# Antibody mutations against a DUF2218 domain-containing protein

The target is a DUF2218 domain-containing protein, possibly a single domain of it. The binder, an antibody Fv, is modelled against a site made up of helices, a stretch of strand and nearby loops.

Target sequence: MKSTTHLLTNDGKRIAKRLVNHWKHKFEVQETEQDFKILMPTATITLAPETEQLNVAIDSQLDDHNHLEKVVLDHLNRMAQQEFQVEWQH

Starting design: VH: QVQLVQSGAEVKKPGASVKVSCKGSGYTSPNIWIHWVRQAPGQRLEWIGEINYNLKVGYYNQKFKGRVTLTVDISASTAYMELSSLRSEDTAVYYCARQELDFEVYFGLEVWGQGTLVTVSS VL: DVVMTQSPLSLPVTPGEPASISCRSSQSLLNSDGITFLNWYLQKPGQSPQLLIYGASNRFSGVPDRFSGSGSGTDFTLKISRVEAEDVGVYYCMQDFKRPYTFGQGTKVEIK

A model of the two together, with the target as the first chain:
Amino acid sequence: MKSTTHLLTNDGKRIAKRLVNHWKHKFEVQETEQDFKILMPTATITLAPETEQLNVAIDSQLDDHNHLEKVVLDHLNRMAQQEFQVEWQH
Amino acid sequence: QVQLVQSGAEVKKPGASVKVSCKGSGYTSPNIWIHWVRQAPGQRLEWIGEINYNLKVGYYNQKFKGRVTLTVDISASTAYMELSSLRSEDTAVYYCARQELDFEVYFGLEVWGQGTLVTVSS
Amino acid sequence: DVVMTQSPLSLPVTPGEPASISCRSSQSLLNSDGITFLNWYLQKPGQSPQLLIYGASNRFSGVPDRFSGSGSGTDFTLKISRVEAEDVGVYYCMQDFKRPYTFGQGTKVEIK
């Protein structure tokens, strides 16, 4: 199942890099010019910064996608030192 | 210091399964990994696998090839290791251990449970 | 798998004397950020292992300063400057750089 959202921020690249650095010691990370991917055993998280937003996608094999969405958002809030209000699209 | 309390010793027959629990207290970090390590009599420590406590995703030592399942019950503050298709070679003390990762600090396995003896005999 | 090799495997010591334990990995444990994924544990008789050193050289909280770790790349050393009776047990090095994570054979330190 694929879940998508975006965070309204001008600081998306810094936030994405902080999350990647936080998790790269445990998960494989792939970086392109446009995005970062964090590869987990049962999910892939894609972080695609733009000038005024950070796009977030979760492609998960897990039944409880709401849990992974919540954990990813909680980490992004912590990386940004800000609480984002988001709606996930499926 | 967080403590890890494991379930009691088990005696099993070959072919059975065992599920060992590991109850923690005072989890405060979002990036906690629970590792499972075993020690057969007179042998070195052997890593079984690890699971991220909050994400519930894990990695396994391929030596166990699908015989191990790691799970977490966040509401009970408890991690579990289930080992199936038991063999006499699986007789060991099984430990859980906690690793906390933060942005600038990469600890080893900082807190260990007391161990759970699993004996597999005919 | 990364093979971890310790020496000596048995180390009888006299209290008050120094002790030194070697650990070698079959490949580098240093990542691109300069972090070394080498840890040392002590397993006292009848107890669970306890963390002594992480990142090759950092003493974990509450570990006495007579314990020190050094080394980089593939060669690592744990030193005890003055062995005390409470230091007896089996010492393990461990790498947590590449899965599966692996331990050395252990070095049994005992009072002679």

The prefixes H: and L: mark the binder's heavy and light chains, each numbered sequentially. Residues without a prefix, such as the histidine H22, are the target's. All structures and binding effects here are computed, not measured in a laboratory. Each mutant is made from and compared with the best design so far, initially the starting design.

## H:G58R

Q: Consider H:G58R, at a CDR-H2 glycine that only grazes P41. Does it raise, lower or preserve predicted binding?

A: It lowers it sharply, and no reliable complex is predicted. Arginine may be too bulky here, or the loop may need glycine's flexibility.

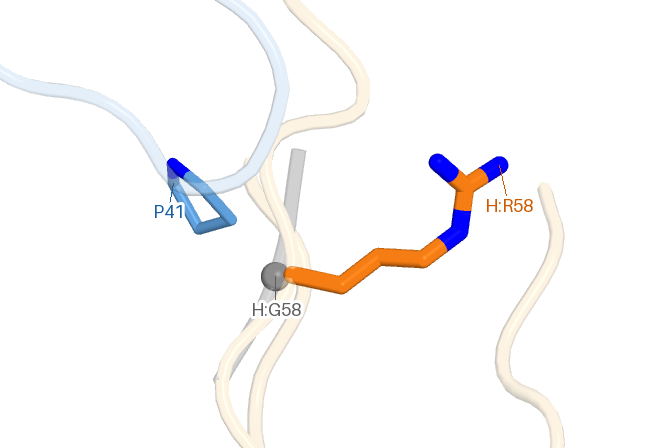
H:G58R overlaid on the earlier pose near P41, with the old residue gray, the new one orange and the target's residues blue. The close-ups each come from a single predicted structure, whose polar contacts are dashed; only those that persist from model to model count as bonds in the text.

## H:W33Y, H:K56P and H:L101P

Q: H:W33 rests against K26 and F27, H:K56 against H67, and H:L101 against K26. Would you expect H:W33Y, H:K56P and H:L101P together to loosen the binder's hold?

A: Yes, the predicted hold loosens greatly, leaving the binder's placement uncertain. The prolines could distort their loops and the smaller ring could cover less of the target, but these effects cannot be separated.

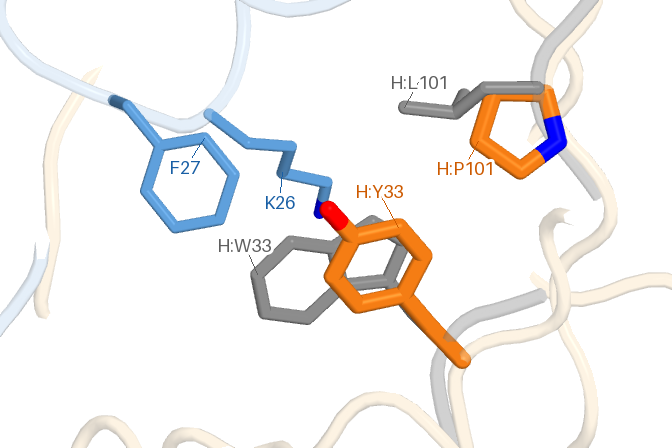
H:W33Y and H:L101P overlaid on the earlier pose, with K26 and F27.

## H:P30E, H:Y59T and H:Q99G

Q: H:P30 touches R78, H:Y59 lies against F27 and P41, and H:Q99 hydrogen-bonds to K26. Would combining H:P30E, H:Y59T and H:Q99G help or hurt the interaction?

A: It is predicted to hurt badly, and no dependable binding mode emerges. Losing both an aromatic ring and a partner for K26 is a plausible cause, though this mutant isolates neither.

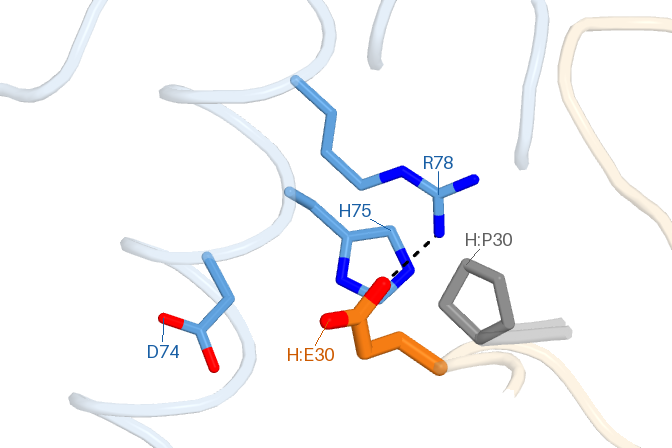
H:P30E with D74, H75 and R78.

## L:R99E

Q: In CDR-L3, L:R99 hydrogen-bonds to the backbone of K26 while sitting near that lysine's positive charge. After L:R99E, does the binder attach better than before?

A: No, it is predicted to attach far less well, with no clear placement. Although the charges would now attract, glutamate cannot donate a hydrogen bond as arginine does, and that backbone bond may matter more than the repulsion.

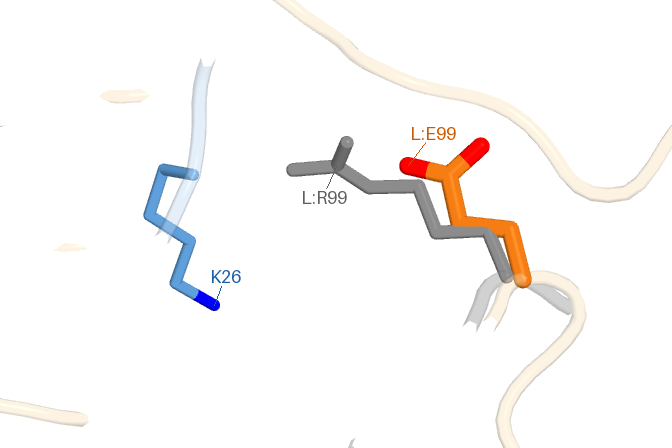
L:R99E overlaid on the earlier pose, with K26.

## H:W33S

Q: H:W33S replaces the CDR-H1 tryptophan lying against K26 and F27. Does this mutant gain or lose affinity compared with the best design so far?

A: It loses a great deal of predicted affinity, and its contacts cannot be modelled reliably. Serine is probably too small to cover the lysine's hydrocarbon stem and the neighbouring phenyl ring.

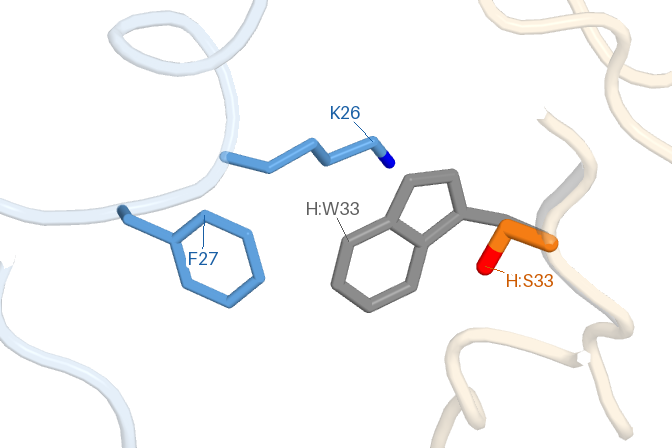
H:W33S overlaid on the earlier pose, with K26 and F27.

## H:V57T

Q: H:V57 in CDR-H2 touches F27 and P41. Could H:V57T cost the binder some of its grip?

A: Yes, the computed grip loosens severely, and no convincing complex forms. Threonine has nearly valine's shape, so the likely trouble is a polar hydroxyl replacing a methyl group against a nonpolar surface.

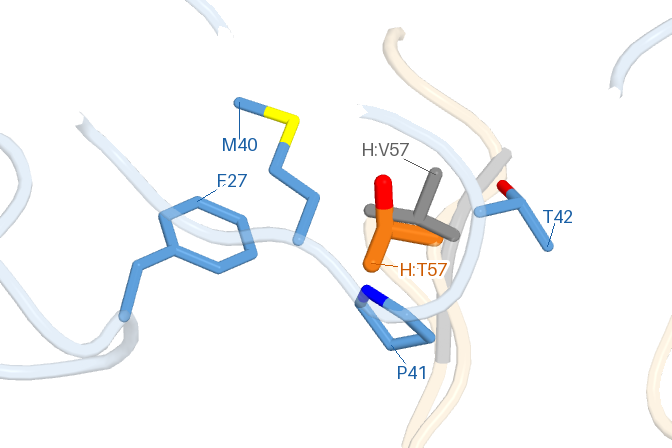
H:V57T overlaid on the earlier pose, with F27, M40, P41 and T42.

## H:V105T, H:Y106I and L:N31S

Q: Consider H:V105T, H:Y106I and L:N31S together. H:V105 has no lasting target contact, H:Y106 leans on H25, and L:N31 just brushes H25. Is predicted binding raised, lowered or preserved?

A: It is lowered, and the modelled binder sits differently. L:S31 hydrogen-bonds to D64, while H:I106 skims H67 and V71. Weaker contact around H25 may allow the shift, but no single mutation can be blamed.

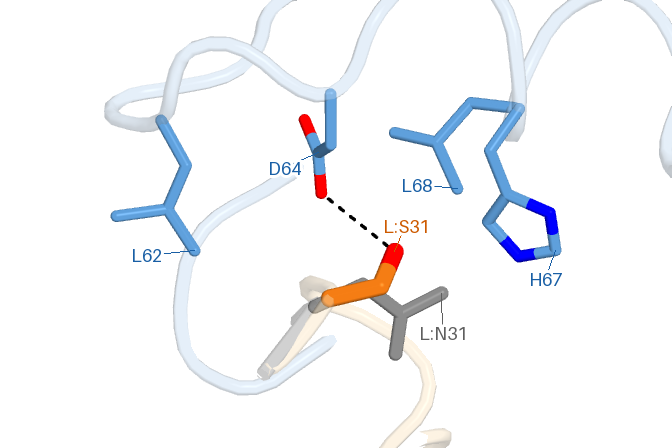
L:N31S with L62, D64, H67 and L68, the earlier binder overlaid on the mutant's pose.

## H:L55D

Q: H:L55 in CDR-H2 nestles among W23, F27, M40 and V71. Would you expect H:L55D to loosen the binder's hold?

A: Yes, the predicted hold is far looser, with no trustworthy structure for the complex. Burying aspartate in this greasy patch would probably strip water from its charge without supplying a partner.

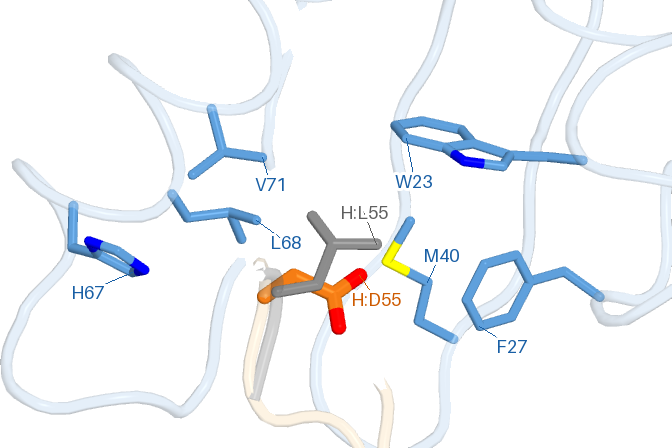
H:L55D overlaid on the earlier pose, with W23, F27, M40 and V71.

## H:P30E

Q: H:P30 in CDR-H1 rests against R78. Would H:P30E alone help or hurt the interaction?

A: It is predicted to help, and this mutant becomes the best design so far. H:E30 touches H75 and R78 and forms a backbone hydrogen bond with H75, while H:N31 gains a bond to the backbone of H22. Removing proline may let the loop settle differently, and a negative charge plausibly suits R78. The earlier triple mutant containing H:P30E therefore probably suffers from its other mutations.

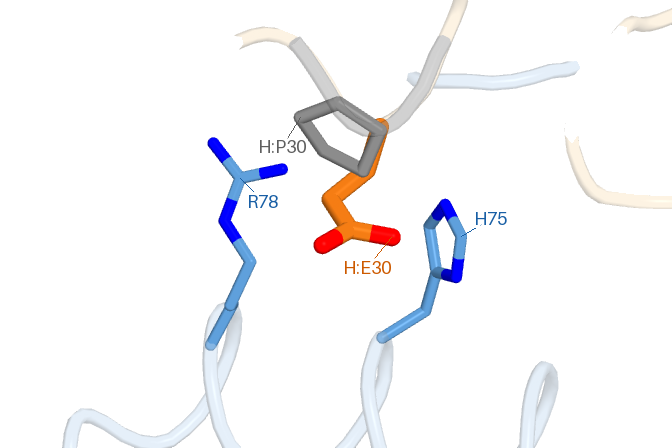
H:P30E with H75 and R78.

## H:L101Y

Q: H:L101 in CDR-H3 lies against K26. After H:L101Y, does the binder attach better than before?

A: No, it is predicted to attach less well, so leucine stays. The tyrosine still touches K26, but H:N31 loses its bond to the H22 backbone, and H:E30 comes near the like-charged D74. In this setting, the larger ring seems to disturb CDR-H1 without adding contacts of its own.

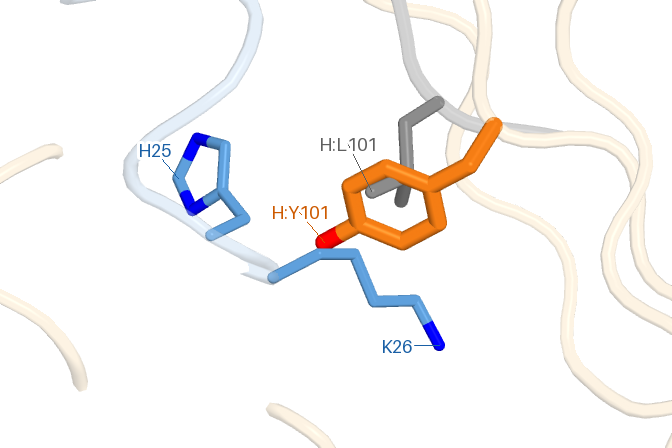
H:L101Y with H25 and K26.

## H:Y59D

Q: H:Y59 in CDR-H2 covers F27 and P41 and now also hydrogen-bonds to the K26 backbone. Does the H:Y59D mutant gain or lose affinity?

A: It loses predicted affinity heavily. Aspartate makes no lasting target contact, and H:V57 loses touch with P41, although H:L101 picks up H25. A short, charged side chain apparently replaces neither tyrosine's reach nor its flat surface.

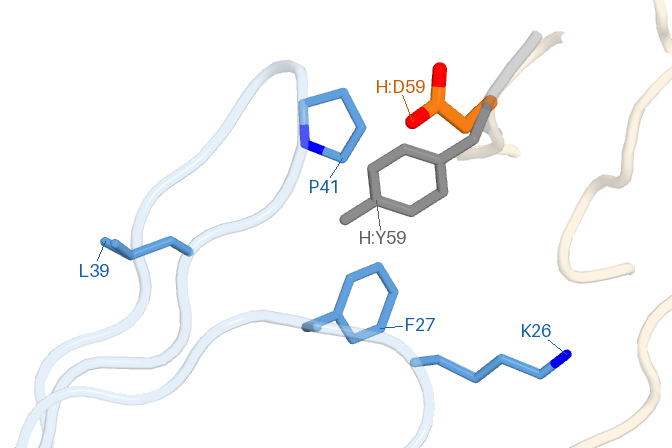
H:Y59D with K26, F27, L39 and P41.

## H:E30K, H:E50Y and H:F103R

Q: H:E30 contacts H75 and R78, H:E50 forms a salt bridge with K26, and H:F103 grazes R18, H22 and M79. Could H:E30K, H:E50Y and H:F103R together cost the binder some grip?

A: Yes, the predicted grip weakens drastically, leaving no reliable placement. The mutations remove the partner of a salt bridge and put positive charges near target arginines, any of which might contribute.

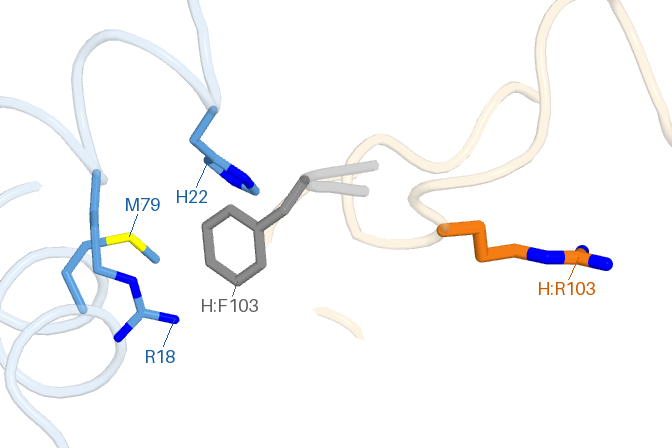
H:F103R overlaid on the earlier pose, with R18, H22 and M79.

## H:N31D

Q: Consider H:N31D, at a CDR-H1 asparagine that touches H22 and hydrogen-bonds to its backbone. Does it raise, lower or preserve predicted binding?

A: It raises predicted binding, and H:D31 joins H:E30 in the best design so far. Aspartate hydrogen-bonds to H22, W23 and H75, probably because their ring NH groups suit a compact, charged acceptor. Elsewhere, H:V57 gains contact with M40, and H:L101 shifts from K26 to H22.

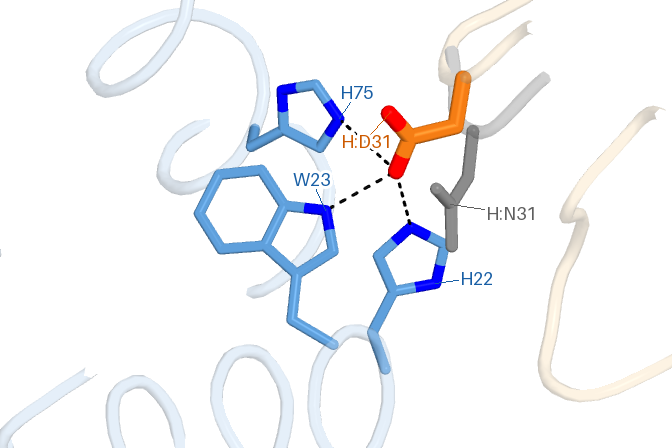
H:N31D with H22, W23 and H75.

## H:E30P, H:L101Y and H:F103P

Q: H:E30 now forms a salt bridge with R78, H:L101 touches H22, and H:F103 brushes R18 and H22. Would you expect H:E30P, H:L101Y and H:F103P together to loosen the hold?

A: No, the predicted hold tightens, and all three are carried forward. H:Y101 fits against H22, W23, H25 and K26 and hydrogen-bonds to the backbones of H22 and H25. H:P103 touches H22 and bonds through its own backbone to H25, while H:P30 rests against R78 with no salt bridge.

H:D31 also lies closer against H75, H:Y106 reaches K26, and L:I35 meets H25, although H:Y106 and L:N31 lose hydrogen bonds to H25. Since H:L101Y alone is unfavourable in the earlier design, its fit here may depend on H:D31 or on the prolines. No single mutation can take the credit.

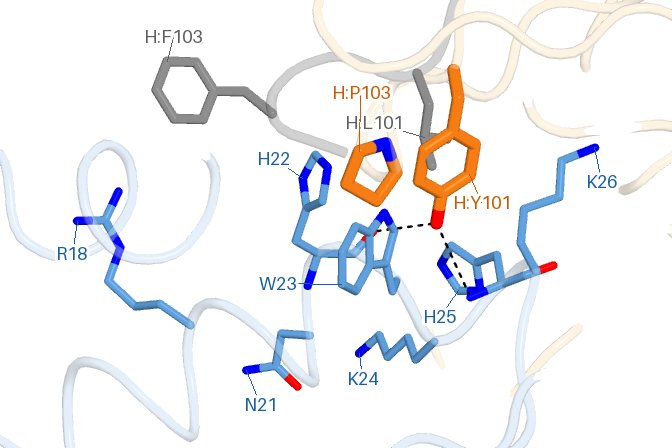
H:L101Y and H:F103P with R18 and the stretch from N21 to K26.

## H:Y106L

Q: H:Y106 in CDR-H3 leans on H25 and K26. Would H:Y106L help or hurt the interaction?

A: Neither, really: predicted binding is about the same, and tyrosine stays. Leucine keeps the contact with H25 but not K26, and L:I35 loses touch with H25. A nonpolar side chain that fits against H25 may be enough here.

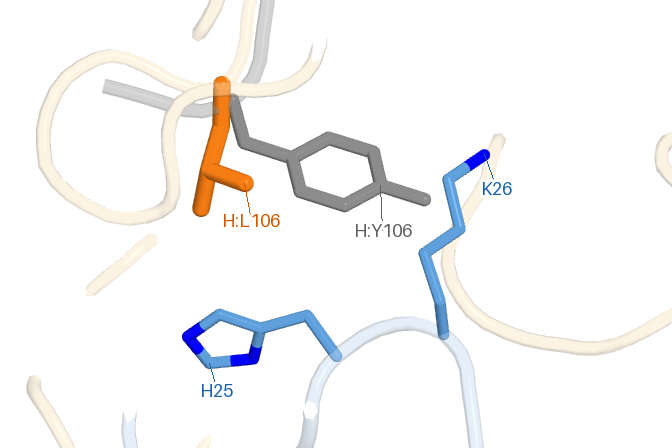
H:Y106L with H25 and K26.

## H:D31Q

Q: H:D31 hydrogen-bonds to H22, W23 and H75. After H:D31Q, does the binder attach better than before?

A: No, it is predicted to attach much less well. Glutamine bonds only to H22, and H:Y101 loses its contacts with H22 and W23. New contacts of H:P30 with H75 and H:P103 with N21 do not compensate. The longer, neutral side chain probably fits these rings poorly and unsettles the nearby tyrosine.

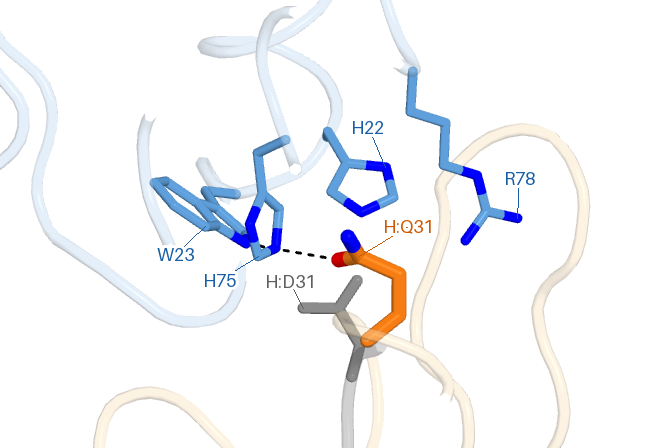
H:D31Q with H22, W23, H75 and R78.

## H:D31N, H:Y106L and L:R99N

Q: H:D31 bonds to H22, W23 and H75, H:Y106 touches H25 and K26, and L:R99 bonds to the K26 backbone. Does a mutant with H:D31N, H:Y106L and L:R99N gain or lose affinity?

A: It loses predicted affinity by a wide margin. H:N31 merely skims H22 and W23, H:L106 keeps H25, and L:N99 makes no lasting contact. Because H:Y106L alone changes little, one or both of the other mutations probably cause the loss.

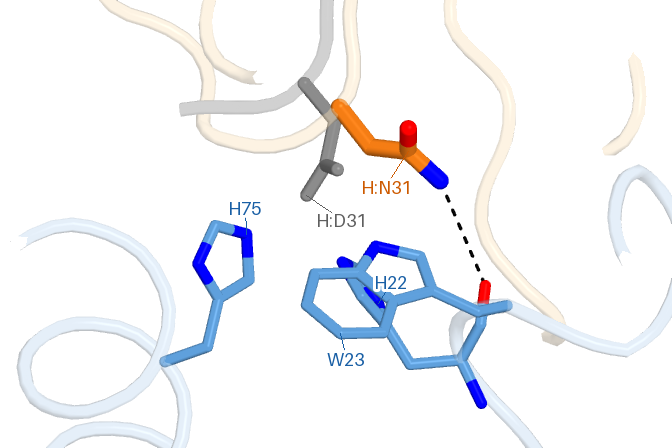
H:D31N with H22, W23 and H75.

## The best design

The best design overall carries H:N31D, H:L101Y and H:F103P, with H:P30 as in the start. It is predicted to bind far better than the starting design, through a confidently modelled interface.

Its sequence: VH: QVQLVQSGAEVKKPGASVKVSCKGSGYTSPDIWIHWVRQAPGQRLEWIGEINYNLKVGYYNQKFKGRVTLTVDISASTAYMELSSLRSEDTAVYYCARQEYDPEVYFGLEVWGQGTLVTVSS VL: DVVMTQSPLSLPVTPGEPASISCRSSQSLLNSDGITFLNWYLQKPGQSPQLLIYGASNRFSGVPDRFSGSGSGTDFTLKISRVEAEDVGVYYCMQDFKRPYTFGQGTKVEIK

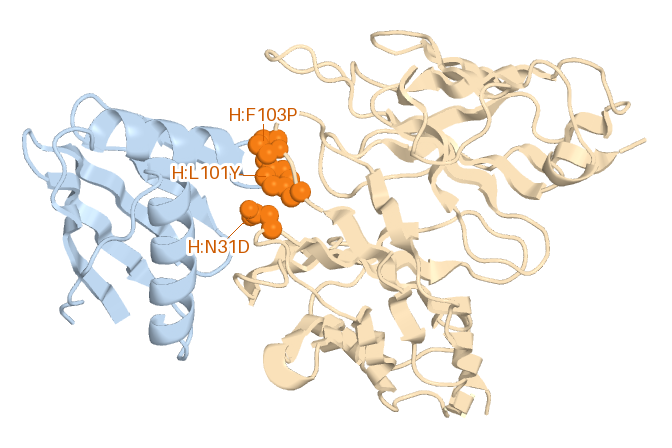
The whole complex, with the target pale blue, the binder pale orange and the side chains that differ from the start as orange spheres.

## What this target wants from a binder

The predictions favour nonpolar cover for the patch formed by W23, F27, M40, P41 and V71, supplied by aliphatic H:L55 and H:V57 and aromatic H:W33 and H:Y59. They also favour polar partners around K26: acidic H:E50 and the amide of H:Q99 for its side chain, and L:R99 as a donor to its backbone.

At H22, W23 and H75, the short, charged H:D31 is preferred to asparagine or glutamine. Alongside it, H:Y101 and H:P103 fit the stretch from H22 to K26. There is more latitude at H:Y106, where leucine also serves, and at H:P30, where glutamate is favoured in the starting background.

The predictions argue against polar or charged replacements on the nonpolar patch, shrinking H:W33 to serine, putting arginine at H:G58 and reversing the charge of L:R99. They also caution against judging a mutation such as H:L101Y apart from its neighbours.